The starting design is a 92-residue minibinder that lies against Zgc:92606, a protein from Salmonidae, using a β-sheet and an extended C-terminal tail.

Target sequence: MDSQYQRSVPLEVRRAEGERVRAKHPDKIPIIVERAARSRAPDLDKKKYLVPSDLTVGQLCFLIRQRVSMRPEEALFFFVNNSLPPSSSPLSAVYEEHHEEDLFLYMTYSNESVYGA

Starting binder: GDRELVKAYIDMLIRILLNDDPDFVIEERVEYEGNTYQVVKVFRGNRIWLALTNLNTMRLYIYLLEKVDGKVKVKVLAEDDDDEEGGFIVIR

Folding the sequences together gives this model.
């Protein structure tokens, strides 16, 4: 997955940021949330999030839906490493498995359930 | 303090960027007024990223210096203080 944040900020800077935020807030997960490139969903104006480690994927999805002002009947899917994580998974578990070298977890949202479309 | 050191680095980086388009990375630790700082400088042609972290307080400062039409613009990407979290949306 090719993140807009990763293309705009060098690894060394992102790692410094991730290391700092993890040290200062060990009970929270730093997450980059971006729209999938071909999605018709509304874009987010802010992509950096700091969330409680016990928040679930489903709870995060709910919060992101509110920020993009999507109607309840409109579908929104979250992807990590091209896969849909279970909505009941705590973000701490997703983070442990999928965080990147810069210590961020990267998530993409789309209006379609198939990644890469 | 932190801001004084940041200003010194920004002033130096502006001079470098006005005279050259370098492409390398410097990561260093410096001592200043009783604190240890981690300083990351990333040079990519007409752009320089500066990330400065006070390791005693864990305050972080990130800037992008960009040369456009022979002039250097400084963008603030993140500045920590007691009440802010460096541009994150914080979920409680």
């Amino acid at each position: 997955m090719d993140s807009q944040y990763q293309r705009s900020v060098p690894l060394e800077v992102r790692r410094a940021e991730g290391e700092r935020v993890r040290a200062k807030h060990p009970d929270k997960i730093p997450i980059i949330v971006e729209r999938a490139a071909r999605s018709r969903a509304p874009d987010l104006d802010k992509k950096k999030y700091l969330v409680p480690s016990d928040l679930t994927v489903g709870q995060l999805c709910f919060l992101i839906r509110q920020r993009v002002s999507m109607r309840p009947e409109e579908a929104l899917f979250f992807f990590v490493n091209n896969s849909l994580p279970p909505s009941s998974s705590p973000l701490s578990a997703v983070y442990e498995e999928h965080h990147e070298e810069d210590l961020f977890l990267y998530m993409t949202y789309s209006n379609e359930s198939v990644y890469g479309a | 303090g932190d801001r004084e050191l940041v200003k010194a680095y920004i002033d130096m980086l502006i001079r470098i960027l006005l005279n050259d388009d370098p492409d390398f990375v410097i990561e260093e630790r410096v001592e200043y007024e009783g604190n240890t700082y981690q300083v990351v400088k990333v040079f990519r042609g007409n752009r320089i990223w500066l990330a400065l972290t006070n390791l005693n307080t864990m305050r972080l400062y990130i800037y992008l210096l960009e040369k456009v039409d022979g002039k250097v613009k400084v963008k603030v990407l993140a500045e920590d203080d007691d009440d802010e979290e460096g541009g994150f949306i914080v979920i409680r």

All structures and binding effects described here are computed, and none has been measured.

On the binder's sheet, V25, V40, V42, W49 and A51 cover target P10, E12 and V13, while M58, L60 and I62 follow the target helix to E17 and R20. Binder D80 and E85 form salt bridges with target R20. In the tail, F88 nestles among target V21, Y49, L50 and F104, and I89 and I91 pair their backbone with the target strand at K48 and L50. Each round mutates the parent sequence, the best design so far.

## Round 1

The binder takes W to I at position 49, G to E at 86 and I to Y at 89. The modelled interface deteriorates sharply. In the parent, W49 covers target P10 and V13, while G86 and I89 hydrogen-bond to the target strand. The variant cannot be placed reliably, and no single mutation can be blamed.

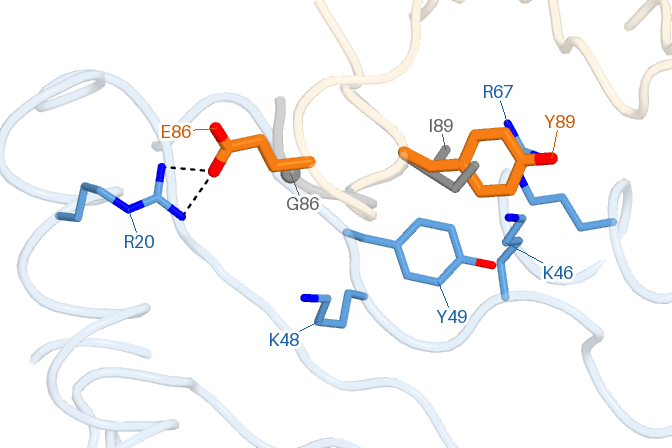
I to Y at 89 and G to E at 86, with old side chains gray, new ones orange and target residues, including K48, Y49 and R67, blue. Only one of the repeated predictions is pictured each time, with dashes for its possible hydrogen bonds; only those that persist from model to model count as bonds in the text.

## Round 2

Combining I to A at position 62 with E to K at 85 gives a poorer predicted binder. Alanine loses the packing against target V13 and E17, and lysine gives up the bonds to target R20 and H25. Either loss could contribute.

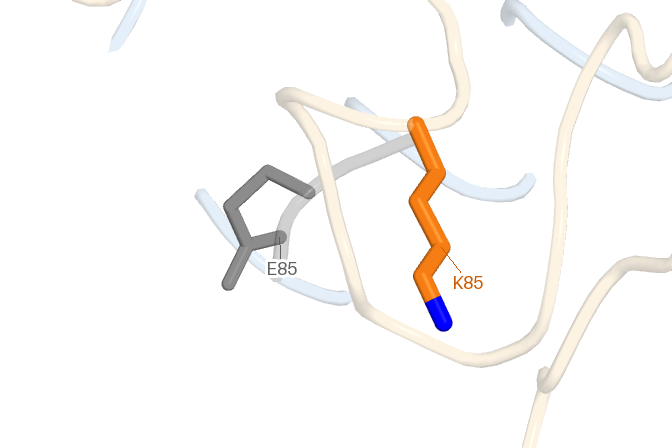
E to K at 85, with the old binder laid onto the new pose.

## Round 3

With V to H at position 40, the modelled interaction gets weaker. Valine rests against target E12, whereas histidine only grazes E12 and A16, and binder A51 leaves target V13. The larger, more polar ring probably seats the sheet less well.

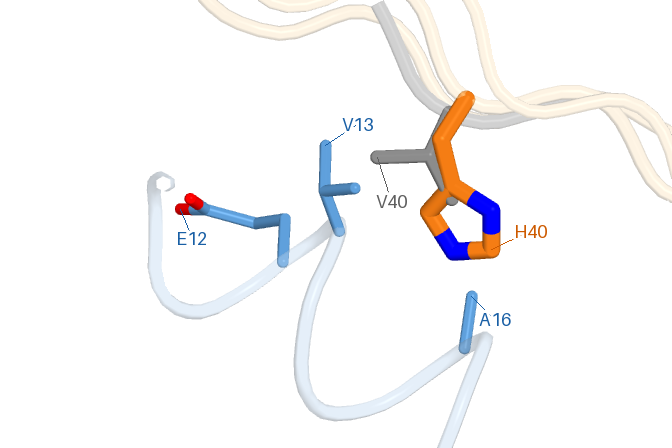
V to H at 40, beside target E12, V13 and A16.

## Round 4

The mutations are V to R at position 25, G to E at 87 and I to W at 89, and the result is a far poorer predicted binder. No trustworthy pose emerges. Tryptophan may be too bulky where I89 meets target K46, Y49 and R67, but its effect is not isolated.

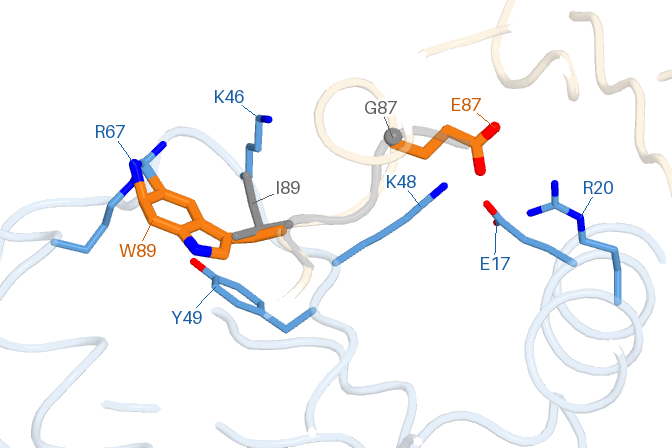
I to W at 89 and G to E at 87, near target K46, K48, Y49 and R67.

## Round 5

After D to A at position 20 and L to I at 60, the modelled interface improves, and both mutations enter the parent sequence. Binder position 20, in a loop, has no lasting target contact, and I60 meets target E17 and R20 as leucine does. These contacts leave the gain unexplained.

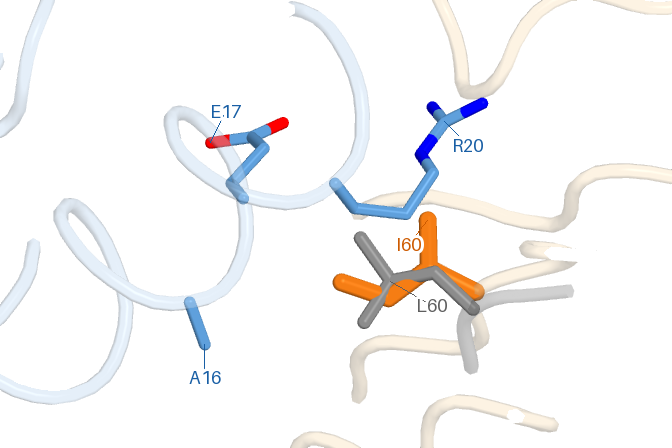
L to I at 60, beside target A16, E17 and R20.

## Round 6

This round combines M to N at position 58, I to M at 60 and F to L at 88. The modelled interaction weakens. Both sheet positions keep their partners, but L88 no longer reaches target P30, Y49 or F104, and binder G86 loses its hydrogen bond to target K48. An underfilled hydrophobic pocket is a plausible cause, though the other mutations may contribute.

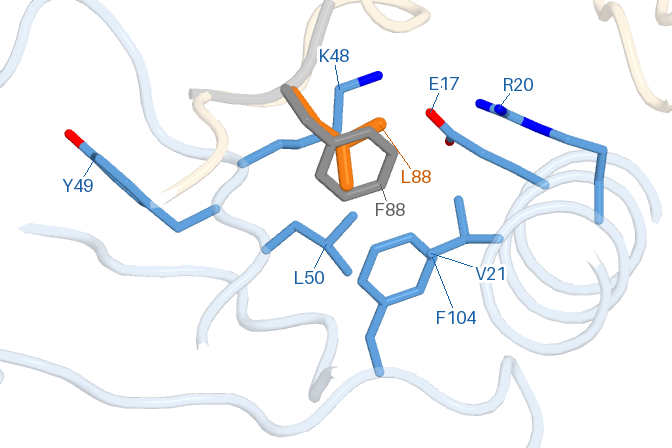
F to L at 88, among target V21, Y49, L50 and F104.

## Round 7

Changing M to L at position 58 yields a better predicted binder, which becomes the parent. Like methionine, leucine lies against target R20 and K24, but it adds contact with A23 and a backbone hydrogen bond to R20. Its branched shape seems to fit this stretch of helix more snugly.

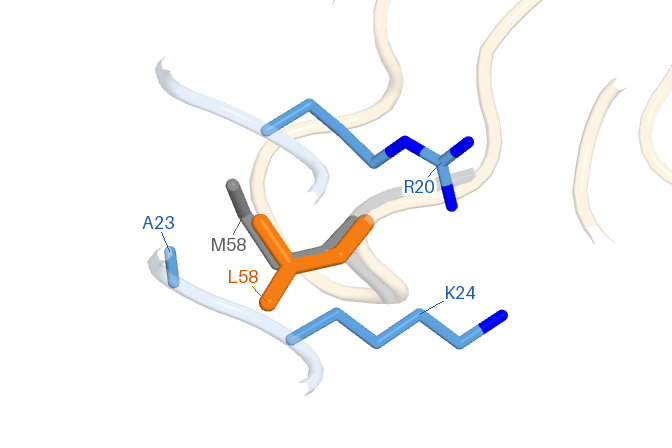
M to L at 58, beside target R20, A23 and K24.

## Round 8

With V to Y at position 42, the modelled interface deteriorates greatly. Tyrosine keeps valine's contact with target P10 and adds E12, but binder W49 leaves target V13, and binder L58 loses its newly gained contacts. The large ring may lever the sheet out of place.

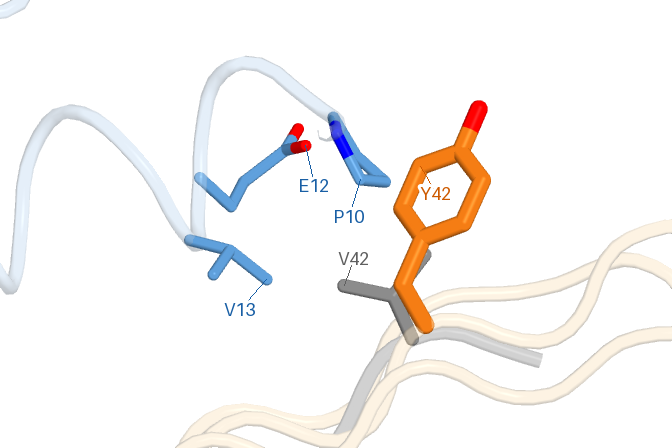
V to Y at 42, beside target P10, E12 and V13.

## Round 9

The binder takes E to D at position 4, A to S at 20 and G to N at 87. The modelled interaction is essentially unchanged, so the parent stays. The first two positions make no sustained target contact, and asparagine, like glycine, merely brushes target K48.

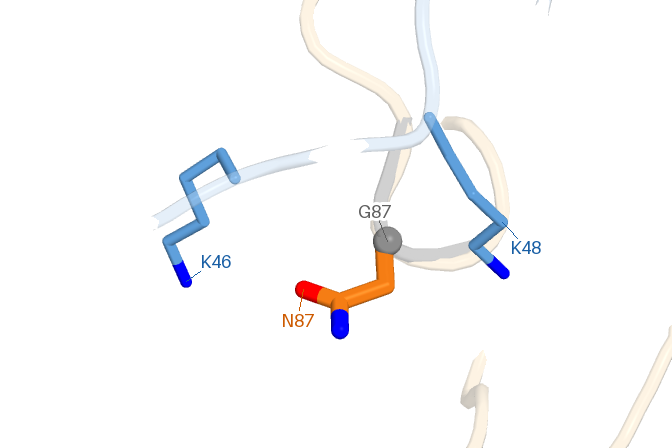
G to N at 87, near target K46 and K48.

## Round 10

Pairing I to W at position 62 with I to R at 91 weakens the modelled interaction. W62 trades target V13 for A16. R91 keeps the backbone pairing with target L50 but loses P52 and the hydrogen bond to K28. Binder E27 also approaches the like-charged target E12. Both added bulk on the sheet and charge on a nonpolar patch could be costly.

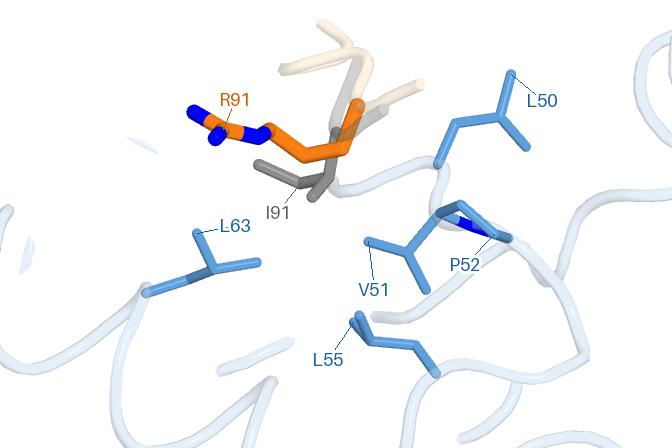
I to R at 91, among target L50, V51, P52 and L63.

## Round 11

Changing R to W at position 44 makes a much poorer predicted binder. Arginine, on the sheet, only skims target P10 and E12, and tryptophan holds no stable contact. Lost attraction to the acidic E12 is possible, but the contacts do not explain so large an effect.

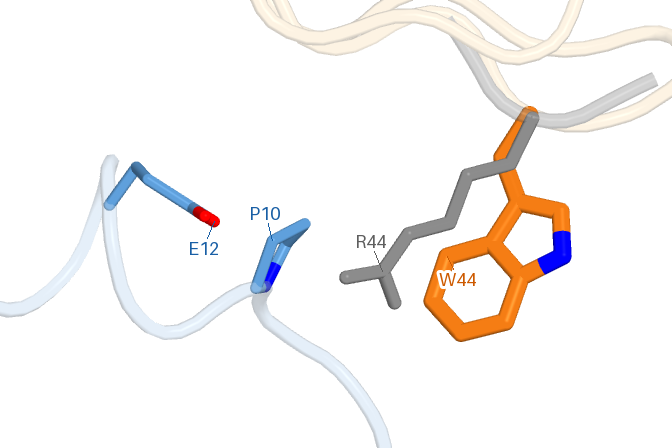
R to W at 44, near target P10 and E12.

## Round 12

With A to S at position 51 and E to K at 85, the modelled interface is about as good as before, and the parent is retained. Serine touches target V13 more lightly than alanine. K85 again abandons target R20 and H25, but binder D83 now engages both, which may compensate.

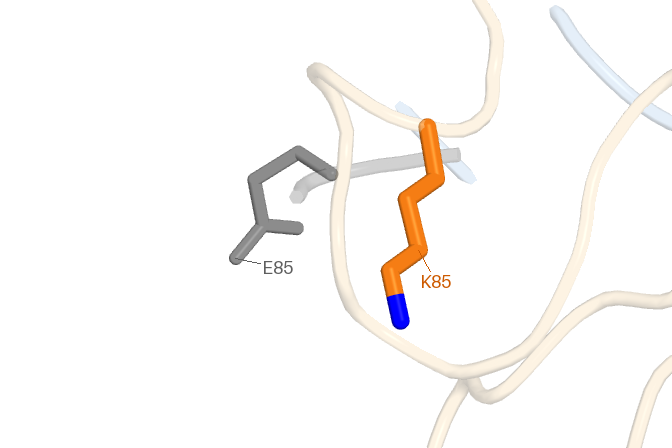
E to K at 85, with the old binder superimposed on the new pose.

## Round 13

The mutations are R to M at position 44, A to Y at 51 and L to R at 58. The modelled interaction gets far weaker, leaving no dependable pose. Tyrosine could crowd target V13, where alanine fits, and arginine could repel target R20 and K24, but neither explanation is tested alone.

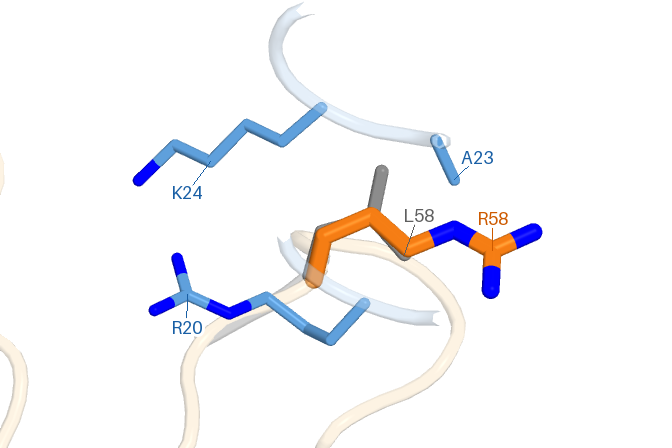
L to R at 58, with the variant laid onto the earlier design's pose beside target R20, A23 and K24.

## Round 14

After W to N at position 49, G to W at 87 and I to V at 89, the modelled interface deteriorates severely. The variant's placement is uncertain. Removing the ring that covers target P10 and V13, or adding one beside target K48, might be responsible.

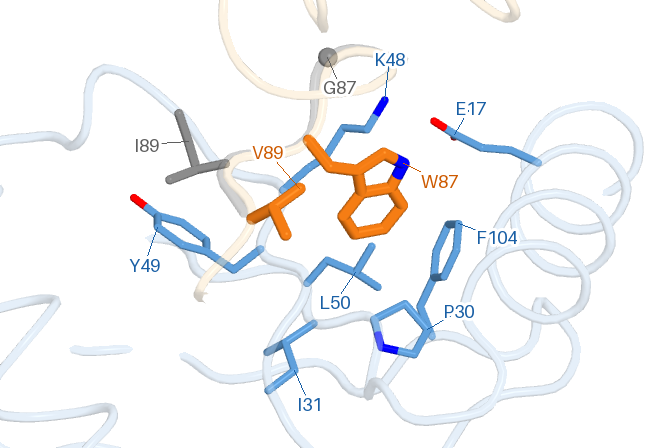
G to W at 87 and I to V at 89, near target K48, Y49, L50 and F104.

## Round 15

This round combines M to E at position 12, T to I at 53 and E to D at 85. The modelled interaction gets stronger, and all three are carried forward. Binder position 12 has no persistent target contact. I53 adds nonpolar packing against target A16 to threonine's contact with R20. D85 keeps glutamate's bonds to target R20, K24 and H25 while settling against the last two, and binder E84 gains a salt bridge to target K46. Together these gains appear to outweigh some lost packing by binder W49, L58 and I91.

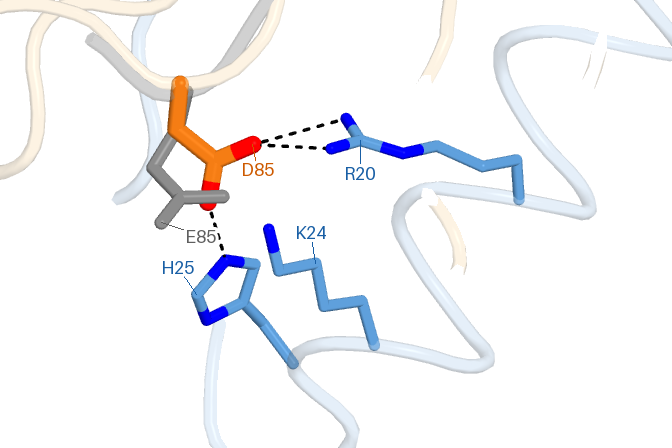
E to D at 85, beside target R20, K24 and H25.

## Round 16

Together, V to I at position 42 and R to V at 92 give a far poorer predicted binder. I42 reaches beyond target P10 to E12 and V13, while position 92 still only grazes target K28 and P52. Crowding at 42 would agree with the tyrosine result, but the contacts reveal no clear cause.

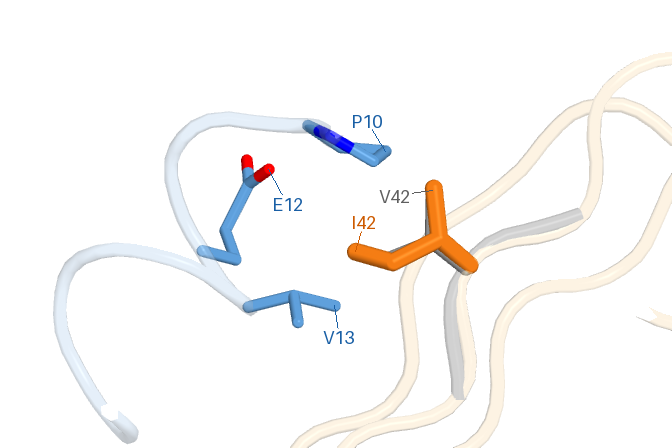
V to I at 42, beside target P10, E12 and V13.

## Round 17

The binder takes D to E at position 21, V to T at 76 and I to V at 89. Predicted binding holds roughly level, and none is kept. The first two lie outside the interface. V89 preserves isoleucine's packing and strand pairing, which suggests that the other mutations matter more in round 14.

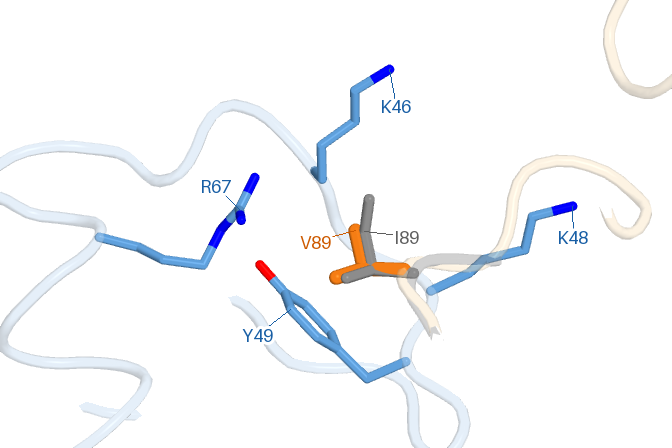
I to V at 89, among target K46, K48, Y49 and R67.

## Round 18

With V to R at position 25, the modelled interaction stays about the same, and the parent stands. Arginine keeps valine's contact with target E12 and adds a salt bridge, whose benefit may be offset by the cost of shedding water. This mutation alone therefore seems unlikely to explain round 4.

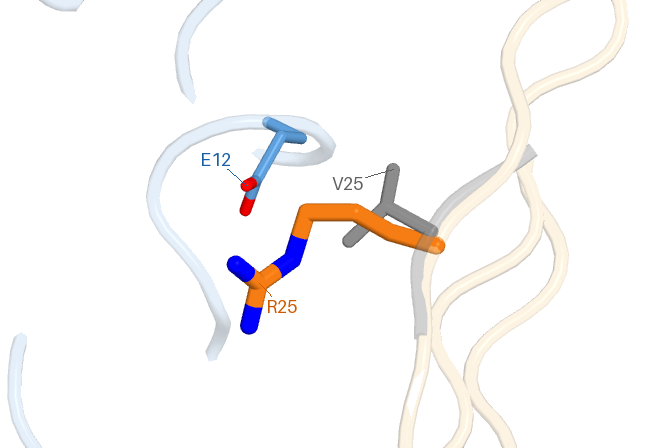
V to R at 25, beside target E12.

## The final design and the target's preferences

The best design comes from round 15 and is a far better predicted binder than the start. It carries M to E at position 12, D to A at 20, T to I at 53, M to L at 58, L to I at 60 and E to D at 85.

Final binder: GDRELVKAYIDELIRILLNADPDFVIEERVEYEGNTYQVVKVFRGNRIWLALINLNTLRIYIYLLEKVDGKVKVKVLAEDDDDEDGGFIVIR

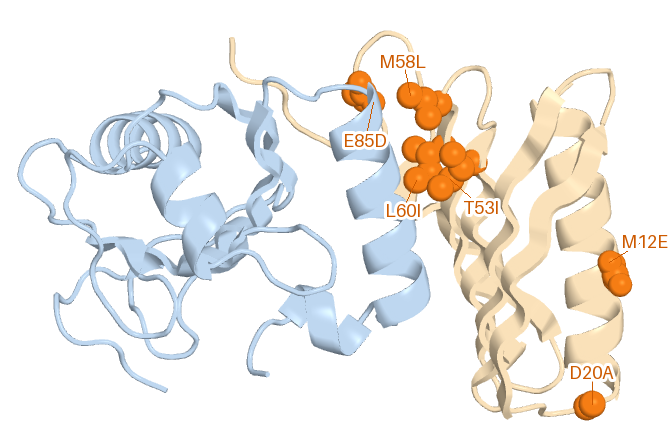
The final complex, with the target pale blue, the binder pale orange and side chains that differ from the start as orange spheres.

The predictions favor a hydrophobic tail paired with the target strand at K48 and L50. It has phenylalanine at binder position 88 to fill the pocket by target Y49 and F104, isoleucine or valine at 89, and isoleucine at 91. Along the target helix, they favor branched aliphatic residues at binder positions 53, 58, 60 and 62, although only leucine at 58 shows its benefit in isolation. Acidic binder residues at 80, 84 and 85 complement target R20, K24 and K46, with some apparent room for a neighboring acid to stand in.

Near target P10 and E12, the models favor keeping the binder's compact valines at 40 and 42, along with R44 and probably W49. Histidine at 40, tyrosine at 42 and tryptophan at 44 are each disfavored. On the less certain evidence of combined mutations, so are large aromatics at 51, 62, 87 and 89 and positive charge at 58 and 91.